# Point mutants of a minibinder against acyl carrier protein

The target is acyl carrier protein.

Target sequence: MSAMLEQLKDILVNKLKVTPDQVVPEATHEDLELDSLAVVELSLVLEQELGIRISDDELLEAPTIGDMVALMDERSAKV

Starting binder sequence: NLPEYKRRLRKLKELHVEHEAEIKRMERDGVPESGGEAARAAYRKTVADHFKAGELIASLEKVIAAQ

Folding the sequences together gives this model.
């Protein structure tokens, strides 16, 4: 499991109360029961805690957790 | 960043209003007192989400004010 995936999992579990066993790369928003409110909160936490700027709209457009991690990796690389 | 923070704030306020309207509708329909377990669970979730959105609004307003 990548370092970024581990960081995302920690946020999902600790801030958004997602069940840890459900946080796998192929999981979708529906699988994790993430609604618009949760995605806005996630976007804020990523910026505040990790310095990663991804909008809630961009997070919603990522089909799976793995796609979110890829976006996080892209945005954290050298900025 | 300020334009993005303001966009998130507007989204949160829209959700907060939607939660309030849903809560009032459920209360008018008697869901808390006479709804089935699934309906009451949805009511409790909506109330919790409404509260969370309010907390995030307050937090984000502080961030915006500090800009």
């Amino acid at each position: 499991m990548s370092a970024m995936l581990e960081q995302l999992k920690d946020i999902l579990v600790n801030k958004l109360k997602v069940t840890p066993d459900q946080v796998v790369p192929e999981a979708t928003h529906e699988d994790l029961e993430l609604d618009s409110l949760a995605v806005v909160e996630l976007s804020l936490v990523l910026e505040q805690e990790l310095g990663i700027r991804i909008s809630d709209d961009e997070l919603l457009e990522a089909p799976t957790i793995g796609d979110m991690v890829a976006l996080m990796d892209e945005r954290s690389a050298k900025v | 960043n300020l334009p993005e923070y303001k966009r998130r704030l507007r989204k949160l306020k829209e959700l907060h209003v939607e939660h309030e309207a849903e809560i009032k509708r459920m209360e008018r329909d008697g869901v808390p007192e006479s709804g089935g377990e699934a309906a009451r669970a949805a009511y409790r979730k909506t109330v919790a989400d409404h509260f969370k959105a309010g907390e995030l609004i307050a937090s984000l307003e502080k961030v915006i004010a500090a800009q």

All structures and outcomes described here come from computational prediction, and none has been measured.

## 1. L12->F

Binder L12, in helix 1, rests against target V40. Replacing it with phenylalanine gives a large predicted loss relative to the starting design, which remains the template. The mutant cannot be placed reliably on the target, so its contacts are unknown. The aromatic ring may be too bulky for the space beside V40.

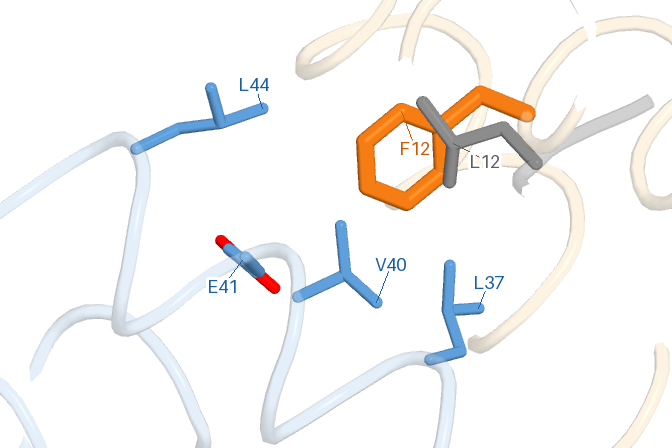
L12->F, with the old side chain in gray, the new one in orange, and target L37, V40, E41 and L44 in blue. These views use one predicted model apiece and draw its polar contacts as dashes; the text goes by what most predictions agree on, which may be fewer bonds.

## 2. N1->Q

N1, in the binder's N-terminal loop, only grazes target E47 and R53. With glutamine here, predicted binding is essentially unchanged, and the template is kept. The longer amide forms a hydrogen bond to R53, but such a bond at a chain end may add little in competition with water.

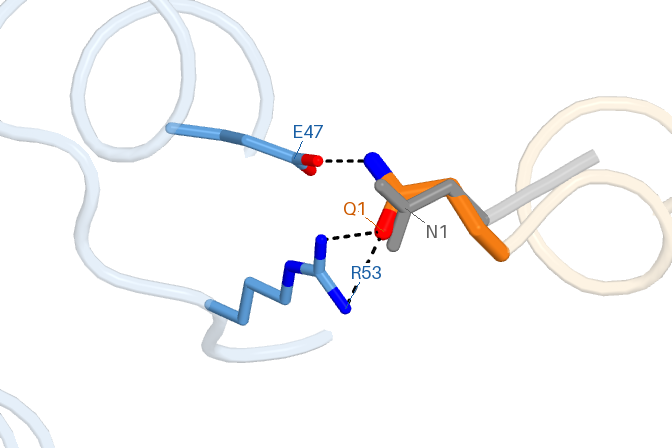
N1->Q, shown with target E47 and R53.

## 3. D49->I

In binder helix 2, D49 lies against target L37 and near the like charge of target D35. Isoleucine is predicted to destabilize the complex severely and is not retained. No dependable binding mode emerges. Although the mutation removes a possible repulsion, a hydrophobic, β-branched side chain may fit this partly polar site poorly.

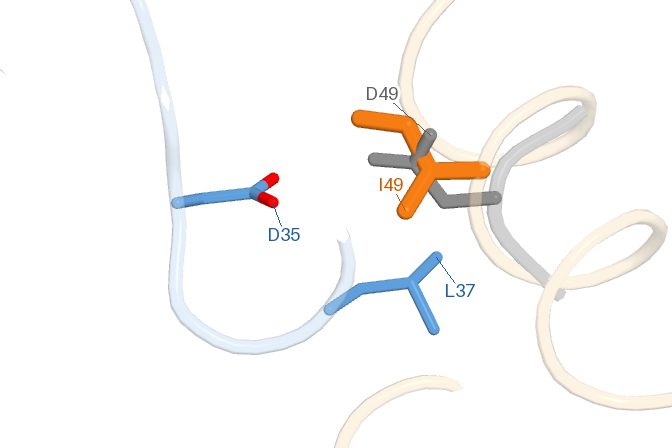
D49->I superimposed on the template's pose, beside target D35 and L37.

## 4. N1->D

Aspartate puts a negative charge in place of binder N1, which lightly touches target E47 and R53. Predicted affinity stays about the same, and the template keeps N1. D1 forms a salt bridge with R53, whose benefit may be offset by the cost of desolvation or by the nearby acidic E47.

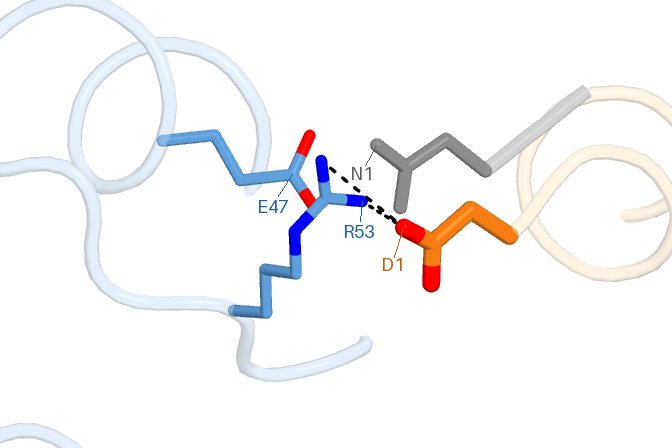
N1->D next to target E47 and R53.

## 5. N1->S

Serine shortens the side chain of binder N1, at the fringe of target E47 and R53. The result is a predicted gain, and this mutant becomes the template. S1 makes a backbone hydrogen bond to E47, while binder Y5 gives up its hydrogen bond to E47 and settles against target L44. A smaller residue plausibly lets the main chain approach the target more closely.

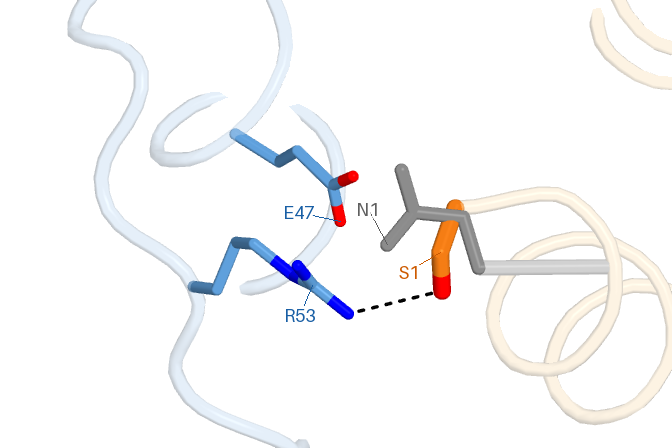
N1->S, with target E47 and R53 alongside.

## 6. R7->Y

Binder R7, in helix 1, makes only marginal contact with target S55. Predicted affinity decreases sharply with tyrosine, so arginine stays. The mutant has no well-defined placement, and the slight original contact does not explain so large an effect. One possibility is that a positive charge is useful near the acidic target residues D56 and D57.

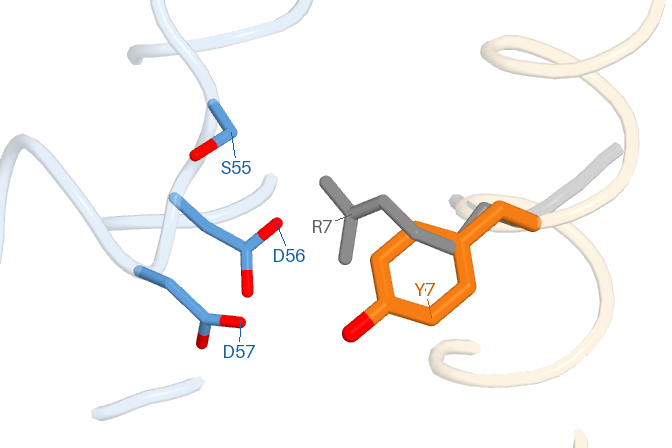
R7->Y overlaid on the template's pose, with target S55, D56 and D57.

## 7. R8->H

R8 of binder helix 1 forms a salt bridge with target E47, hydrogen-bonds to target S43, and lies along S43 and L44. Histidine reduces predicted binding and is not carried forward. H8 still touches S43 and L44, and binder L60 now reaches L44, but the salt bridge and hydrogen bond disappear. Histidine, shorter and mostly neutral, probably cannot supply arginine's polar interactions.

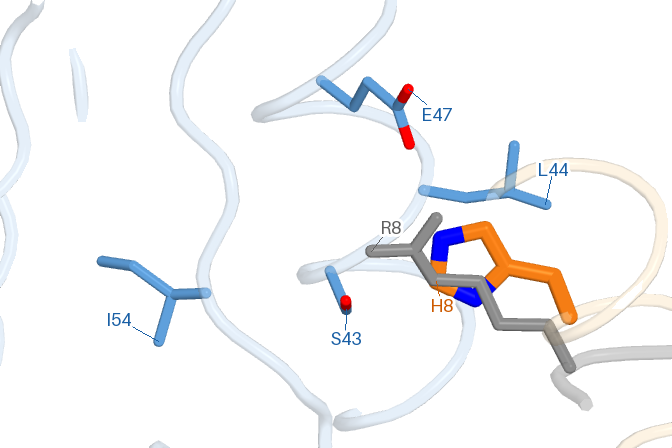
R8->H among target S43, L44, E47 and I54.

## 8. D49->F

This mutation places an aromatic ring at binder D49, which contacts target L37 close to target D35. A large predicted loss follows, leaving the template as it is. The mutant's position on the target is uncertain. Since isoleucine behaves similarly, the site may need a small or polar residue despite the neighboring negative charge.

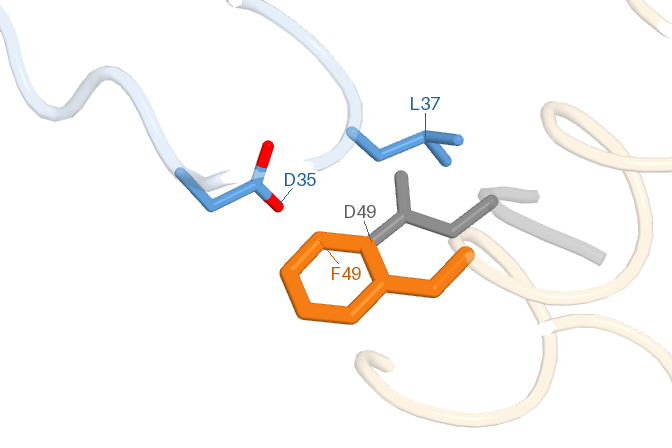
D49->F, shown with target D35 and L37.

## 9. L15->P

Binder L15, in helix 1, sits against target S36 and L37. Proline is predicted to destabilize the complex strongly, and leucine is kept. No reliable arrangement of the two chains is obtained. Proline lacks the backbone amide hydrogen that a helix uses, so it likely distorts helix 1 as well as removing leucine's contacts.

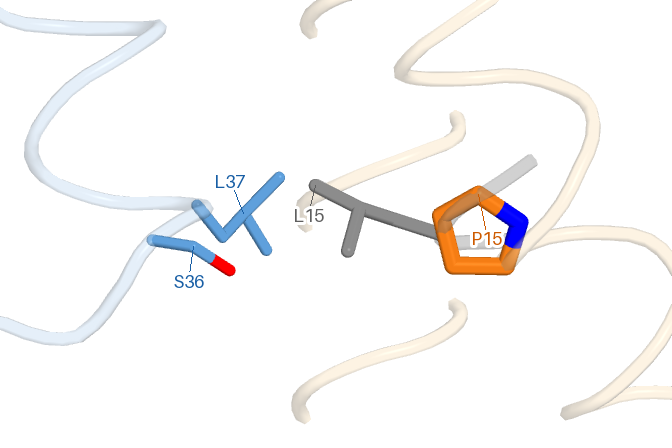
L15->P opposite target S36 and L37.

## 10. L56->F

Phenylalanine enlarges binder L56, a helix 2 residue that leans on target E41. Predicted binding is greatly reduced, and the mutation is dropped. The modelled complex is too uncertain to assign contacts. A rigid ring may crowd the target helix where leucine fits against the glutamate side chain.

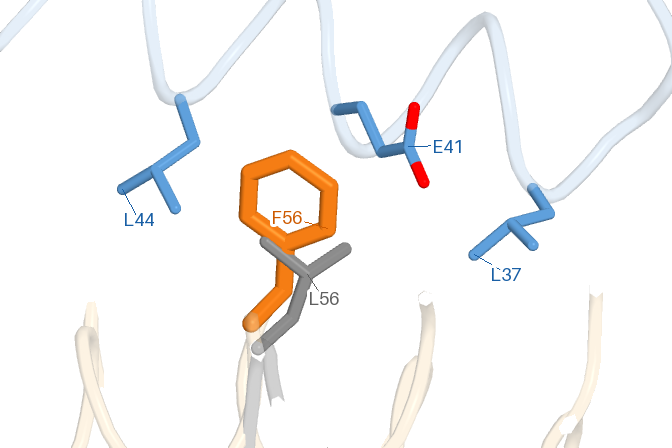
L56->F near target L37, E41 and L44.

## 11. L15->Q

Glutamine introduces a polar amide where binder L15 meets target S36 and L37. This mutant shows a large predicted loss and does not replace the template. It adopts no trustworthy bound orientation. Because glutamine is well tolerated in helices, the result suggests that nonpolar contact with L37 matters in its own right.

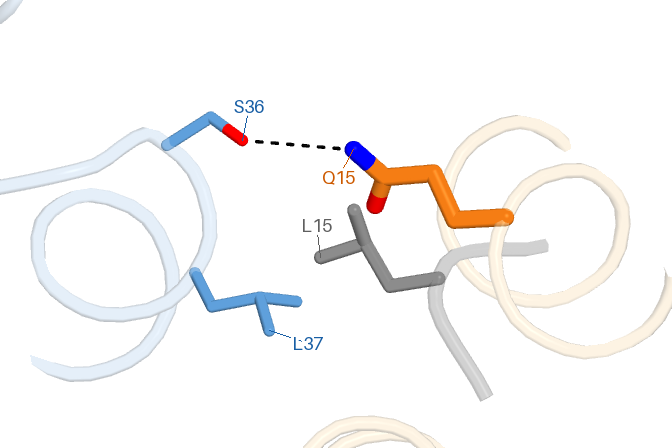
L15->Q beside target S36 and L37.

## 12. K52->H

K52, in binder helix 2, touches target L37 and forms a salt bridge with target E41. With histidine, predicted affinity increases markedly, and the mutation joins N1->S in the template. H52 lies against both L37 and E41 and hydrogen-bonds to E41, while binder S1 gains contact with target R53. The compact ring appears to suit this mixed nonpolar and acidic surface better than a flexible lysine, even without the salt bridge.

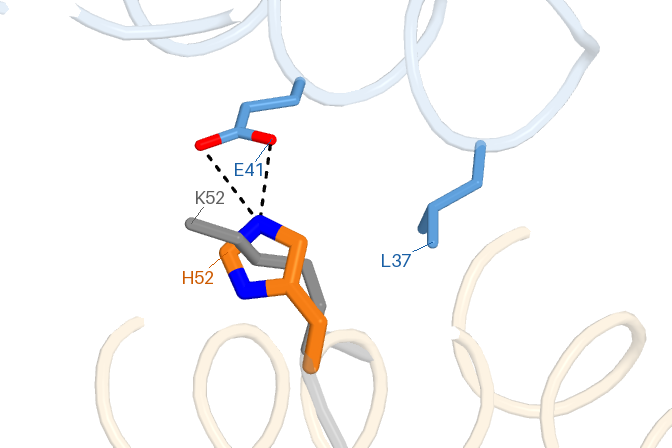
K52->H, shown with target L37 and E41.

## 13. E4->M

Binder E4, early in helix 1, just brushes target E47 and S55. Methionine is predicted to stabilize the complex, and the template becomes N1->S/E4->M/K52->H. M4 makes fuller contact with S55. The gain may reflect this packing, the removal of a negative charge facing an acidic target, or both.

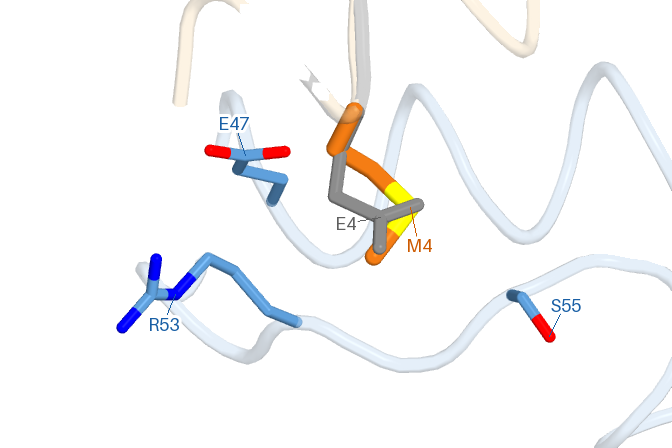
E4->M among target E47, R53 and S55.

## 14. L15->F

Phenylalanine adds hydrophobic bulk at binder L15, which contacts target S36 and L37. Predicted affinity decreases, so the template retains leucine. F15 keeps the contact with L37 but not S36, and binder A53 also parts from L37. Elsewhere, binder M4 reaches target R53 and I54, and binder K11 forms a salt bridge with target D56. The ring seems to shift the binder, although its nonpolar character may explain why it costs less than glutamine or proline.

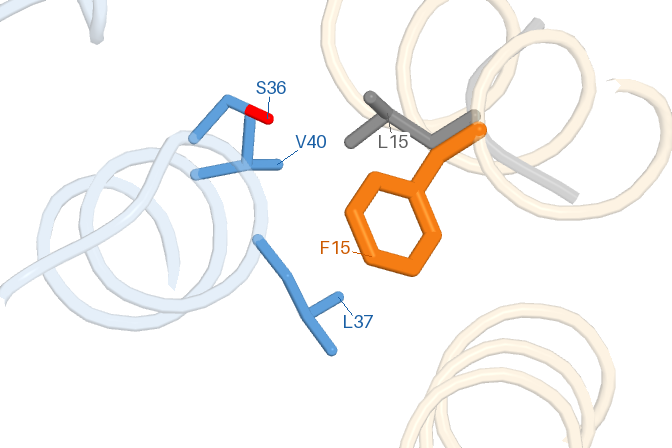
L15->F near target S36, L37 and V40.

## 15. Y5->H

Y5, in binder helix 1, spreads across target L44, E47 and Q48. Histidine leaves predicted binding about level, and the template is unaltered. H5 only skims L44 and E47, while binder M4 picks up contacts with target R53 and I54. These may compensate for the packing lost with the smaller ring.

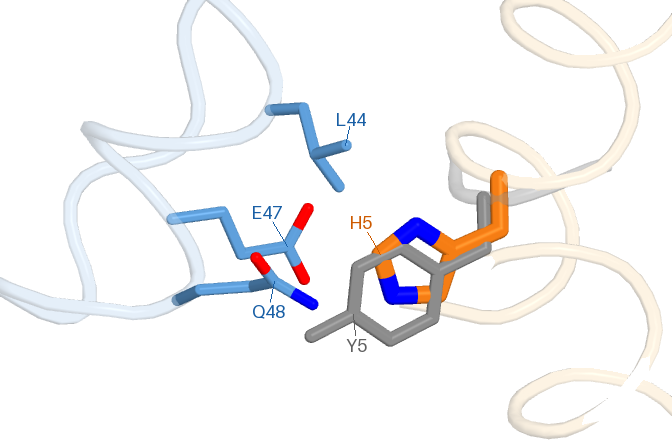
Y5->H alongside target L44, E47 and Q48.

## 16. R8->N

In the current template, binder R8 contacts target V40, S43, L44 and E47, hydrogen-bonding to the side chain and backbone of S43 and pairing with the charge of E47. Asparagine brings a predicted loss and is not adopted. N8 touches only V40. Binder M4 gains contacts with target E47 and R53, and binder K11 forms a salt bridge with target D56. As with histidine, new contacts elsewhere apparently cannot replace arginine's reach and charge.

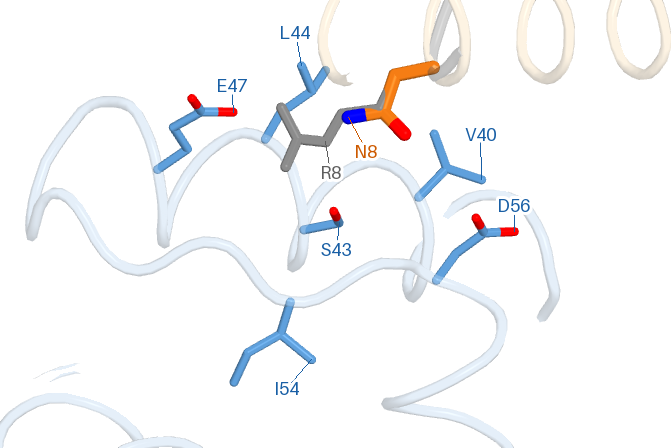
R8->N, shown with target V40, S43, L44, E47, I54 and D56.

## 17. L56->Y

Tyrosine replaces binder L56 at its contact with target E41. Predicted affinity decreases steeply, and L56 stays in the template. The prediction settles on no convincing complex. A hydroxyl could in principle bond to glutamate, but the similar outcome with phenylalanine points to aromatic bulk as the shared problem.

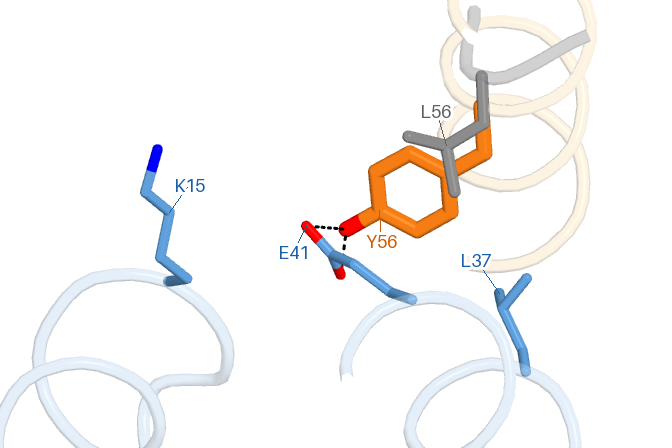
L56->Y near target K15, L37 and E41.

## 18. S1->E

Binder S1 makes a backbone hydrogen bond to target E47 and rests on target R53. Glutamate is predicted to destabilize the complex, so serine is retained. E1 still touches R53, as binder M4 now does, but the hydrogen bond is gone and binder Y5 loses contact with target Q48. Of the residues tried here, only serine makes that backbone bond, which may account for its advantage.

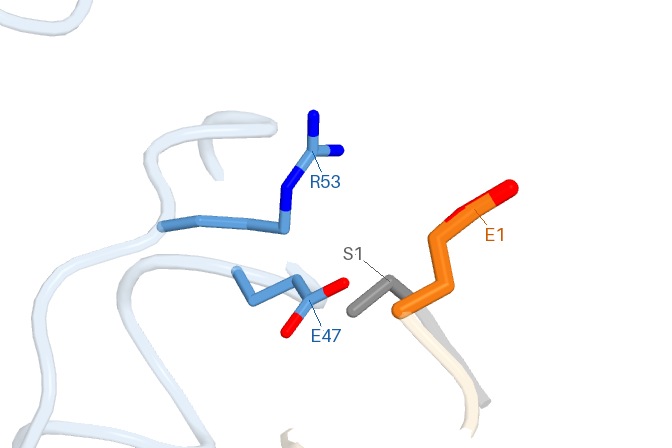
S1->E next to target E47 and R53.

## Final design and predicted preferences of the target

The best design is N1->S/E4->M/K52->H, with a large predicted gain over the starting binder and a confidently modelled interface.

Final binder sequence: SLPMYKRRLRKLKELHVEHEAEIKRMERDGVPESGGEAARAAYRKTVADHFHAGELIASLEKVIAAQ

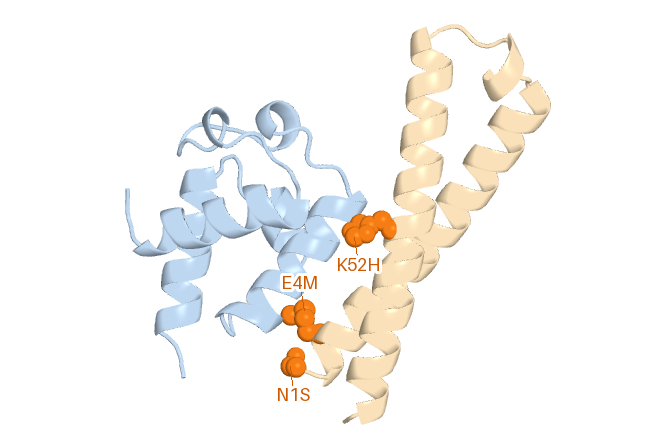
The final complex, with the target in pale blue, the binder in pale orange, and the side chains that differ from the start as orange spheres.

The predictions favor a binder that covers target L37, V40 and the side chain of E41 with moderately sized aliphatic residues. Leucine is preferred over every replacement tried at binder positions 12, 15 and 56. Around this core, the target's glutamates are best met by side chains that combine packing with polar bonding: arginine at binder position 8, reaching target S43 and E47, and histidine at position 52, spanning target L37 and E41.

Near the binder's N terminus, the predictions favor a small serine at position 1 and methionine over glutamate at position 4, while position 5 accepts tyrosine or histidine. Binder K11 and A53 add packing, and binder K45 forms a salt bridge with target D35, but no mutant tests their importance.

The predictions argue against aromatic residues at binder positions 7, 12, 15 and 56, proline or glutamine at 15, shorter neutral residues at 8, and glutamate at 1. They also favor keeping binder R7 despite its slight contact, and binder D49 over bulky hydrophobic residues despite the like charge beside it.